The target was a type II toxin-antitoxin system RelE/ParE family toxin from Gordonibacter urolithinfaciens.

Target sequence: MPKVIISEEFVEATAEVYSERVFNDLYRLVEMLEALPELGSTELPYAIKKRFGKDCRKIVIAPFDILYRYDKVEDTVYVAALIHQRRVH

Starting nanobody, numbered sequentially along the chain: QVQLQESGGGLVQAGGSLRVSCAASGRAFRILSMAWFRQAPGKEREFLAAMTQSGSTYYGDSVRGRFTISRDYAKNSVDLQLDGLRPEDTAVYYCAASRILTIEPDPEDYDYWGQGTQVTVSS

Backbone model:
């Protein structure tokens, strides 16, 4: 089974998740990535690929996007970000 | 930011029991892997027990059967119940958390540490 590593940015972003349902969905997603590391979509905007790498994947748990990559050589999932879909930047 | 604070240490007689607790700040604590280590004077930090966010547990060989790790959701803490204490269990007990979501016995794999709580077991 792949190792799953979450970024510091992901940890900090979870402070904005107040819904227990959404938080439990994040938990199940992490377990799913252990089983199916290539589940996420690779169809991402250029700006996201520039920031997070061309091999970045996305999974949606509304109102959040979870950005991650899977390193097949190391058999490791790197969860890079939890981003609120409403972007105000 | 994740902050960890241990409590529950103290002086106890051999054969006794003690419960140490690791209180964590914020909701981010709930997604991290948590572990307990200890360090006696002049020794390297020793792995005792770990719990993943999903509740899987693992114990170091020296403490299996005597120590029990558990999560207290009401207190937002990860506790270590210490039973059958011996003088050689005397150490500073440390709580740690990791962004690596598997169980890791190596202290270098832990990102967040508490300040430690002293446990002293008299004969």
């Amino acid at each position: 089974m792949p190792k799953v590593i979450i970024s510091e940015e992901f940890v900090e972003a979870t402070a904005e998740v107040y819904s227990e349902r959404v938080f439990n969905d994040l938990y199940r997603l992490v377990e799913m990535l252990e089983a199916l590391p290539e589940l996420g979509s690779t169809e991402l905007p250029y700006a996201i690929k520039k920031r997070f790498g061309k091999d970045c994947r996305k999974i949606v748990i509304a109102p959040f996007d979870i950005l991650y990559r899977y390193d097949k050589v190391e058999d490791t999932v790197y969860v890079a970000a939890l981003i609120h879909q409403r972007r105000v930047h | 930011q994740v902050q960890l604070q241990e409590s529950g240490g103290g002086l106890v007689q051999a054969g006794g029991s003690l419960r140490v607790s690791c209180a964590a700040s914020g909701r981010a604590f709930r997604i991290l892997s948590m572990a307990w280590f200890r360090q006696a004077p002049g020794k390297e930090r020793e792995f005792l027990a770990a719990m993943t966010q999903s509740g899987s547990t693992y114990y170091g060989d020296s403490v299996r059967g005597r120590f029990t790790i558990s999560r207290d959701y009401a207190k937002n803490s990860v506790d270590l119940q210490l039973d059958g204490l011996r003088p050689e269990d005397t150490a500073v007990y440390y709580c740690a958390a990791s962004r690596i979501l598997t169980i890791e016995p190596d202290p270098e794999d832990y990102d967040y540490w508490g300040q430690g709580t002293q446990v002293t077991v008299s004969s």

All structures and binding outcomes here were predicted by computer, and none was measured in an assay.

Round 1 introduced R99L and T102N into the binder's CDR3. R99 had hydrogen-bonded to the backbone of target I6 and lain against I6, E8 and V11, while T102 only grazed target K3. In their presence, predicted binding appeared unaffected, and the starting design remained the running best. L99 kept the backbone pairing with I6 but lost the side-chain hydrogen bond and the V11 contact. N102 gained hydrogen bonds to the backbone of target P2 and V4, so a loss and a gain may have cancelled.

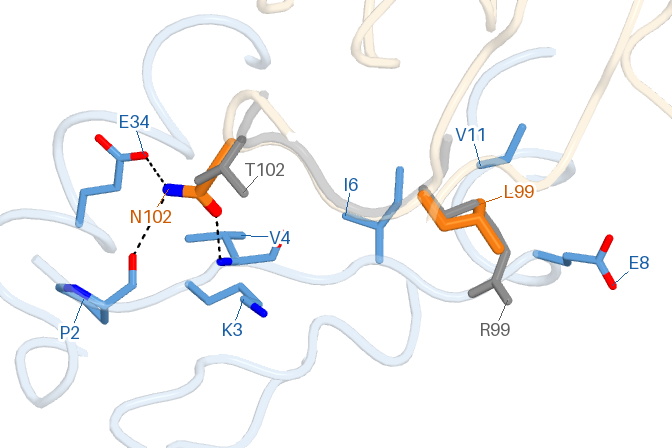
R99L and T102N near target P2, K3, V4, I6 and V11, with old side chains in gray, new ones in orange and target residues in blue. Dashes in these pictures mark polar contacts in a single prediction; the description keeps to bonds found in a majority of the models.

Round 2 tried I31L in CDR1 and S54D in CDR2. I31 had rested on target I6, F10, T14 and F23, and S54 had brushed target E31. Modelled binding remained comparable, and neither mutation was kept. L31 traded I6 and F10 for Y27, and D54 sat near the like charge of target E34. Leucine probably preserved enough hydrophobic contact, and any repulsion seemed mild.

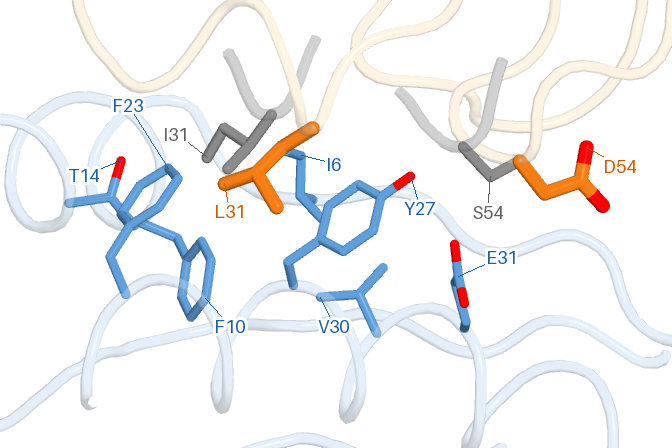
I31L and S54D with target I6, F10, T14, F23, Y27 and E31.

Round 3 combined L101D and T102Y in CDR3. L101 had paired with the backbone of target V4 and nestled against V4, I6 and V30, and T102 lay at the edge of K3. Against the running best, the prediction was much weaker. Y102 hydrogen-bonded to K3, but D101 lost the nonpolar contacts with V4 and I6 and came close to target E34. A carboxylate in a greasy site beside another acid was the likeliest cause.

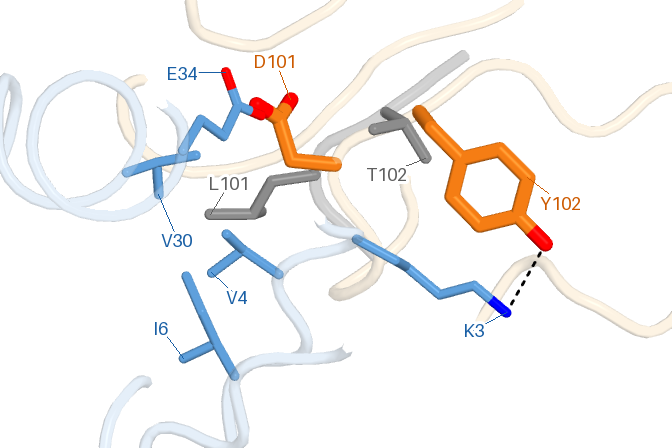
L101D and T102Y with target K3, V4, I6, V30 and E34.

Round 4 paired T102N with D109E, both in CDR3. T102 had only its marginal contact with target K3, and D109 had no lasting contact. With these mutations, the binder was expected to bind more tightly, and it became the running best. N102 lay against K3 and again hydrogen-bonded to the backbone of P2 and V4, while E109 stayed clear of the target. The amide probably secured the loop to the start of the target's strand, although a contribution from E109 could not be excluded.

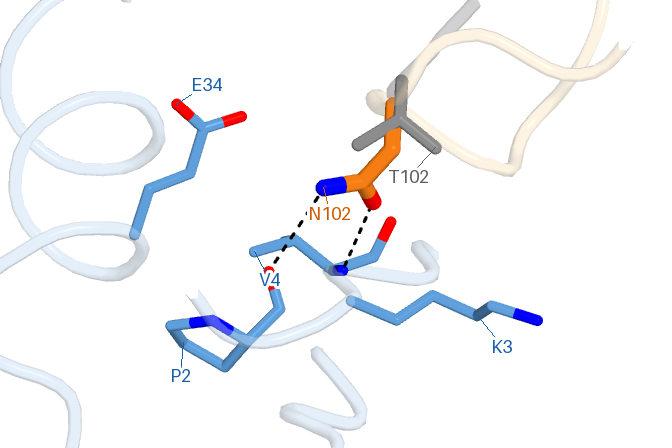
T102N with target P2, K3, V4 and E34.

Round 5 made N102D and Y112T in CDR3. N102 had supplied the hydrogen bonds to target P2 and V4, and Y112 had skimmed target V11. Predicted affinity decreased sharply, and both were dropped. Neither new residue held a contact. Aspartate has the shape of asparagine but cannot donate side-chain hydrogen bonds, and its charge may have been unwelcome near target E34. Losing the tyrosine may also have mattered.

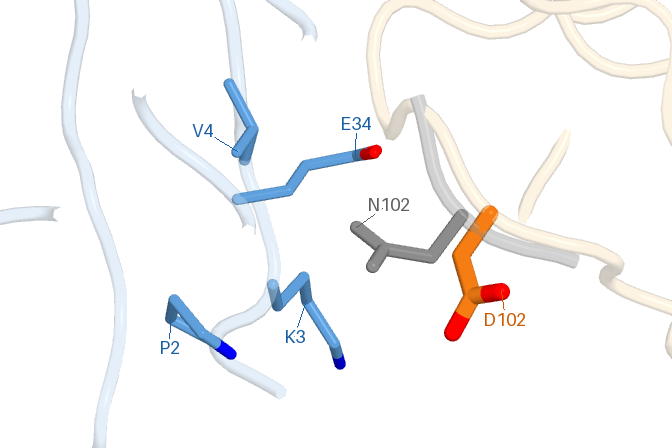
N102D with target P2, K3, V4 and E34.

Round 6 brought R27F in CDR1 and Q53K in CDR2. R27 had formed a salt bridge with target E20, hydrogen-bonded to the backbone of V17 and Y18, and touched F23. Q53 had leaned on target Y27 and hydrogen-bonded to it. In the presence of the pair, predicted binding appeared enhanced, and this became the running best, with N102 and E109 retained.

F27 settled on V11 and A15 of a target helix. K53 stayed against Y27 without the hydrogen bonds, and the backbone of binder R30 bonded to Y27 instead. Covering a nonpolar patch may have been worth more than the arginine's polar contacts, especially as R30 still paired with E20.

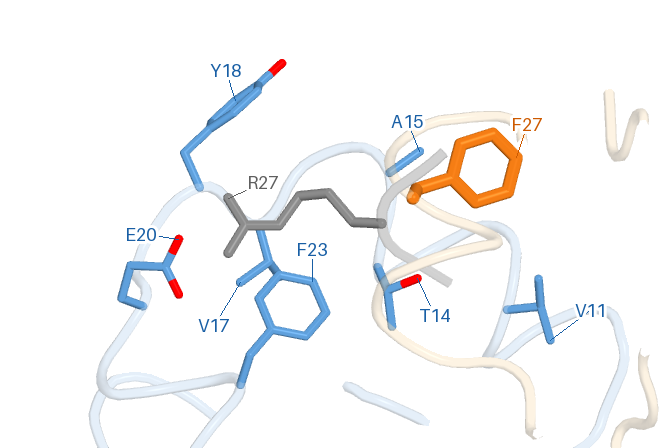
R27F with target V11, A15, V17, Y18, E20 and F23.

Round 7 tested F27R and I31Y in CDR1. F27 had covered target V11 and A15, and I31 had touched target I6, F10 and T14. Modelled binding deteriorated greatly, and the design was set aside. R27 regained the E20 salt bridge. Y31 left I6 and spread onto F23, L26, Y27 and V30, while binder L101 lost V30 and N102 lost a hydrogen bond it had been making to E34. The larger ring may have crowded CDR3, so its broader contact was no guarantee of a better fit.

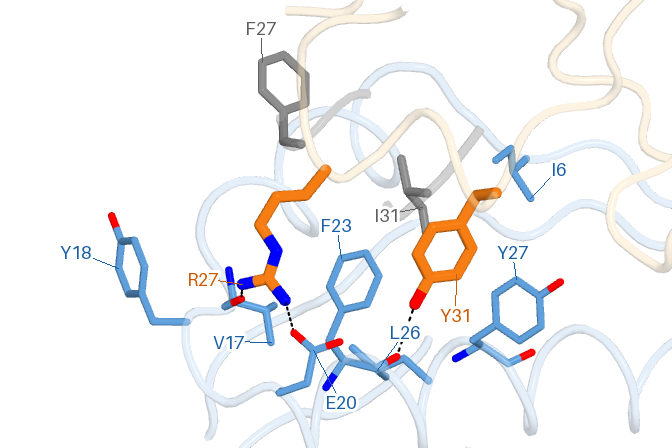
I31Y and F27R with target I6, V17, E20, F23, L26 and Y27.

Round 8 combined F27R with P105T in CDR3. F27 had sat on target V11 and A15, and P105 had no regular contact. Compared with the running best, computed binding was weaker, and neither was retained. R27 returned to V17, Y18, E20 and F23, T105 stayed off the target, and the bonds from binder R30 to Y27 and N102 to E34 disappeared. This supported phenylalanine at 27, though replacing the proline could also have loosened CDR3.

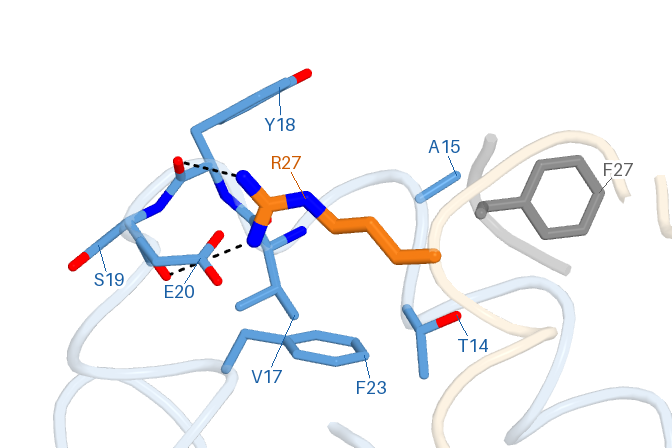
F27R with target A15, V17, Y18, E20 and F23.

Round 9 tried S33T in CDR1 with R99L. S33 had made no persistent contact, whereas R99 had bonded to target I6 and lain along E8 and V11. The resulting binder was expected to bind far less tightly and was discarded. T33 made no contact either. L99 lost V11 and the side-chain bond to I6, while binder F27 slipped off A15 and I31 off I6. Arginine may have been bracing the junction between the loops, and unlike in round 1, no new N102 bonds offset its loss.

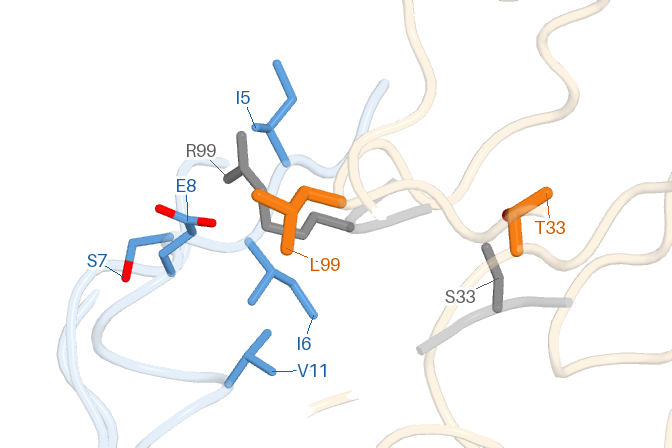
R99L and S33T with target I5, I6, S7, E8 and V11.

Round 10 put I31Y together with R99L. Both original residues had touched target I6, with I31 also reaching F10 and T14, and R99 reaching E8 and V11. Affinity was predicted to fall steeply, so the running best stood. Y31 lay against F10, F23 and Y27, L99 retained only I6, and binder L101 again lost V30. Crowding by the tyrosine and loss of the arginine's reach could each have contributed.

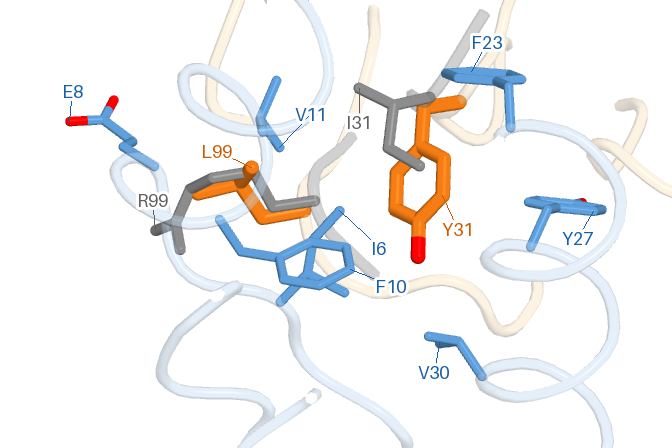
I31Y and R99L with target I6, E8, F10, V11, F23 and Y27.

Round 11 introduced L32P in CDR1 and L101I in CDR3. L32 had touched target V11, and L101 had paired with the V4 backbone while resting on I6 and V30. In their presence, predicted binding appeared severely diminished, and they were rejected. The binder could not be placed reliably, so there were no contacts to interpret. Proline may have distorted CDR1, or the branching of isoleucine close to the backbone may have fitted poorly.

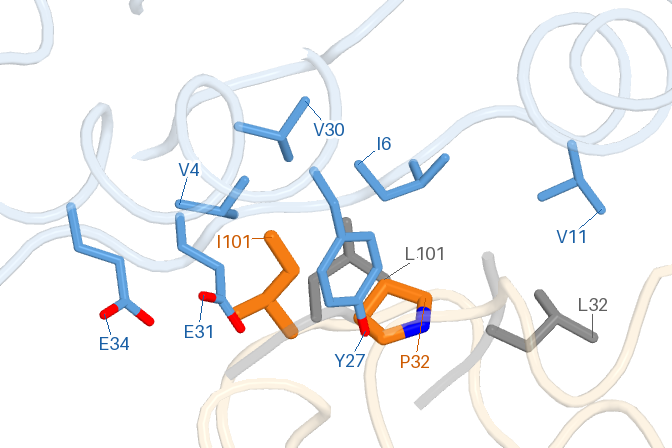
L101I and L32P with target V4, I6, V11 and V30.

Round 12 made F27M and N102L. F27 had covered target V11 and A15, and N102 had touched K3 and hydrogen-bonded to P2, V4 and E34. Modelled binding deteriorated markedly, and neither was carried forward. M27 moved over to F23, and L102 kept only the K3 contact. Leucine cannot replace an amide's hydrogen bonds, and flexible methionine apparently did not hold the patch that the ring had occupied.

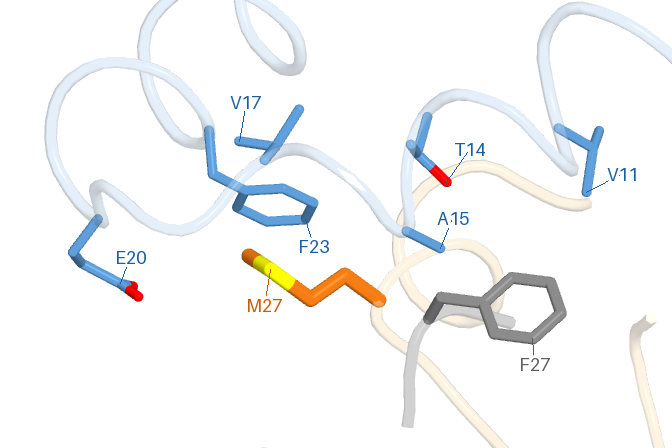
F27M with target V11, A15 and F23.

Round 13 combined F27R and R99L. Both original side chains had met target V11, with F27 also on A15 and R99 also on I6 and E8. Relative to the running best, the prediction was far weaker, and the pair was dropped. R27 turned toward E20, neither new residue reached V11, and binder I31 lost I6 and F10. The decline exceeded that of round 8, which also carried F27R, suggesting that R99L added a cost of its own.

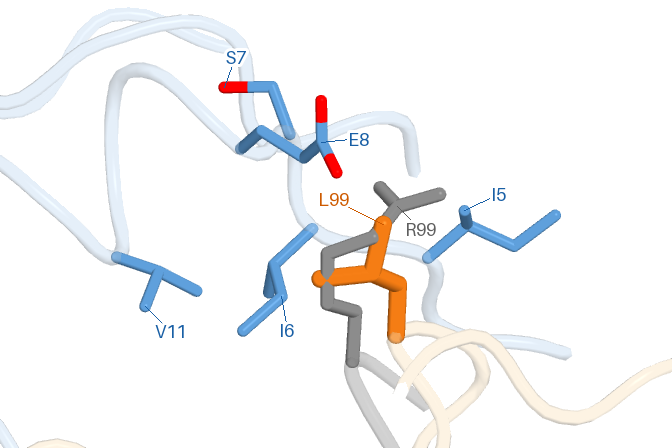
R99L with target I5, I6, S7, E8 and V11.

Round 14 tested R30Q in CDR1 and R99N in CDR3. R30 had made a salt bridge with target E20, touched F23 and bonded through its backbone to Y27, while R99 had gripped I6, E8 and V11. With these mutations, the binder was expected to bind much less tightly, and they were not kept. No dependable bound arrangement emerged. Shorter, neutral side chains plausibly lacked the reach and charge for this acidic surface, but the two effects could not be separated.

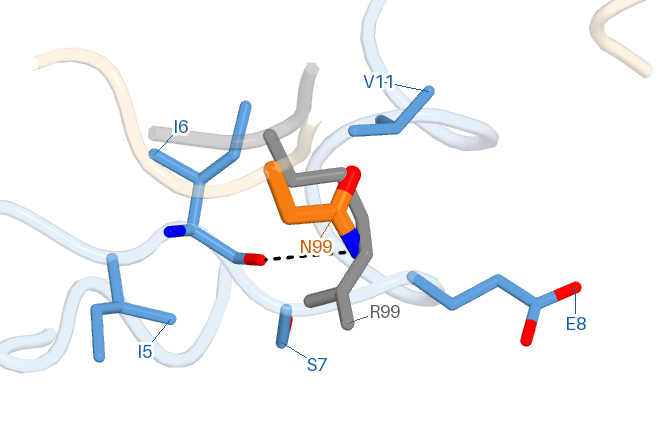
R99N with target I5, I6, S7, E8 and V11.

Round 15 tried F27S and L32I in CDR1. Both F27 and L32 had contacted target V11, and F27 also A15. Predicted affinity dropped a long way, leaving the running best in place. The modelled complex was again too uncertain to read. Serine is probably too small and polar to cover that patch, and isoleucine at 32 may have disturbed the loop.

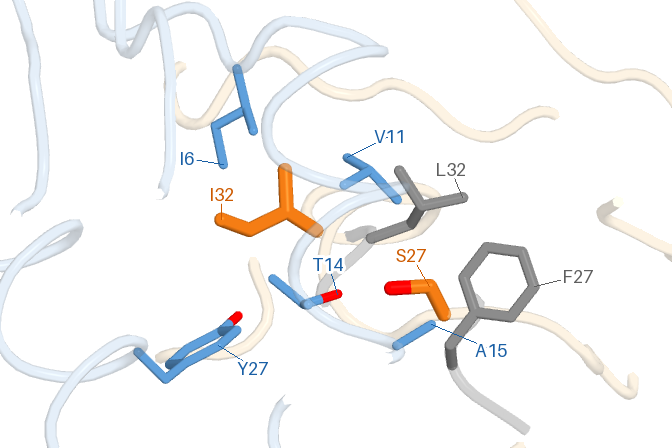
F27S and L32I with target I6, V11, T14 and A15.

Round 16 made L32V in CDR1 and I100V in CDR3. L32 had lain against target V11 and I100 against target I5. In their presence, predicted binding appeared greatly diminished, and both were discarded. V32 still touched V11, and V100 touched I5 and K3, so the contacts did not explain the loss. The smaller side chains may have filled space less well or supported the loops poorly.

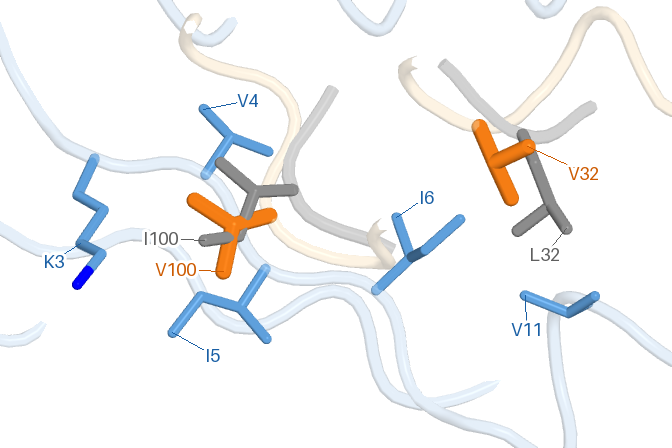
I100V and L32V with target K3, I5 and V11.

The overall best was the design from round 6, carrying R27F, Q53K, T102N and D109E. It was predicted to bind better than the starting nanobody, with a confidently modelled interface.

Final sequence: QVQLQESGGGLVQAGGSLRVSCAASGFAFRILSMAWFRQAPGKEREFLAAMTKSGSTYYGDSVRGRFTISRDYAKNSVDLQLDGLRPEDTAVYYCAASRILNIEPDPEEYDYWGQGTQVTVSS

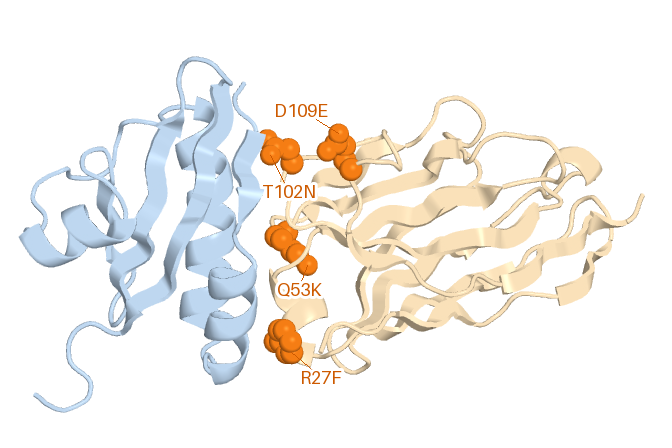
The final complex, with the target in pale blue, the binder in pale orange and the side chains that differ from the start as orange spheres.

The predictions favored a binder whose CDR3 paired with the target's strand at V4 and I6 while CDR1 covered the neighbouring helices. In CDR3, that meant a long arginine at 99 reaching I6, E8 and V11, isoleucine at 100 on I5, leucine at 101 on I6 and V30, and a hydrogen-bond-donating amide at 102 for P2, V4 and E34. In CDR1, it meant an aromatic ring at 27 over V11 and A15, a positive charge at 30 for E20, a medium aliphatic side chain at 31, and leucine at 32 against V11. K53 rested on target Y27, but its own contribution and that of E109 remained unresolved.

The predictions disfavored designs with acids at binder positions 101 or 102, tyrosine at 31, or replacements for F27 or L32. Shortening R99 was tolerated only when N102 arrived with it. Because every round changed two residues, these preferences were inferences, firmest where a pattern recurred with different partners.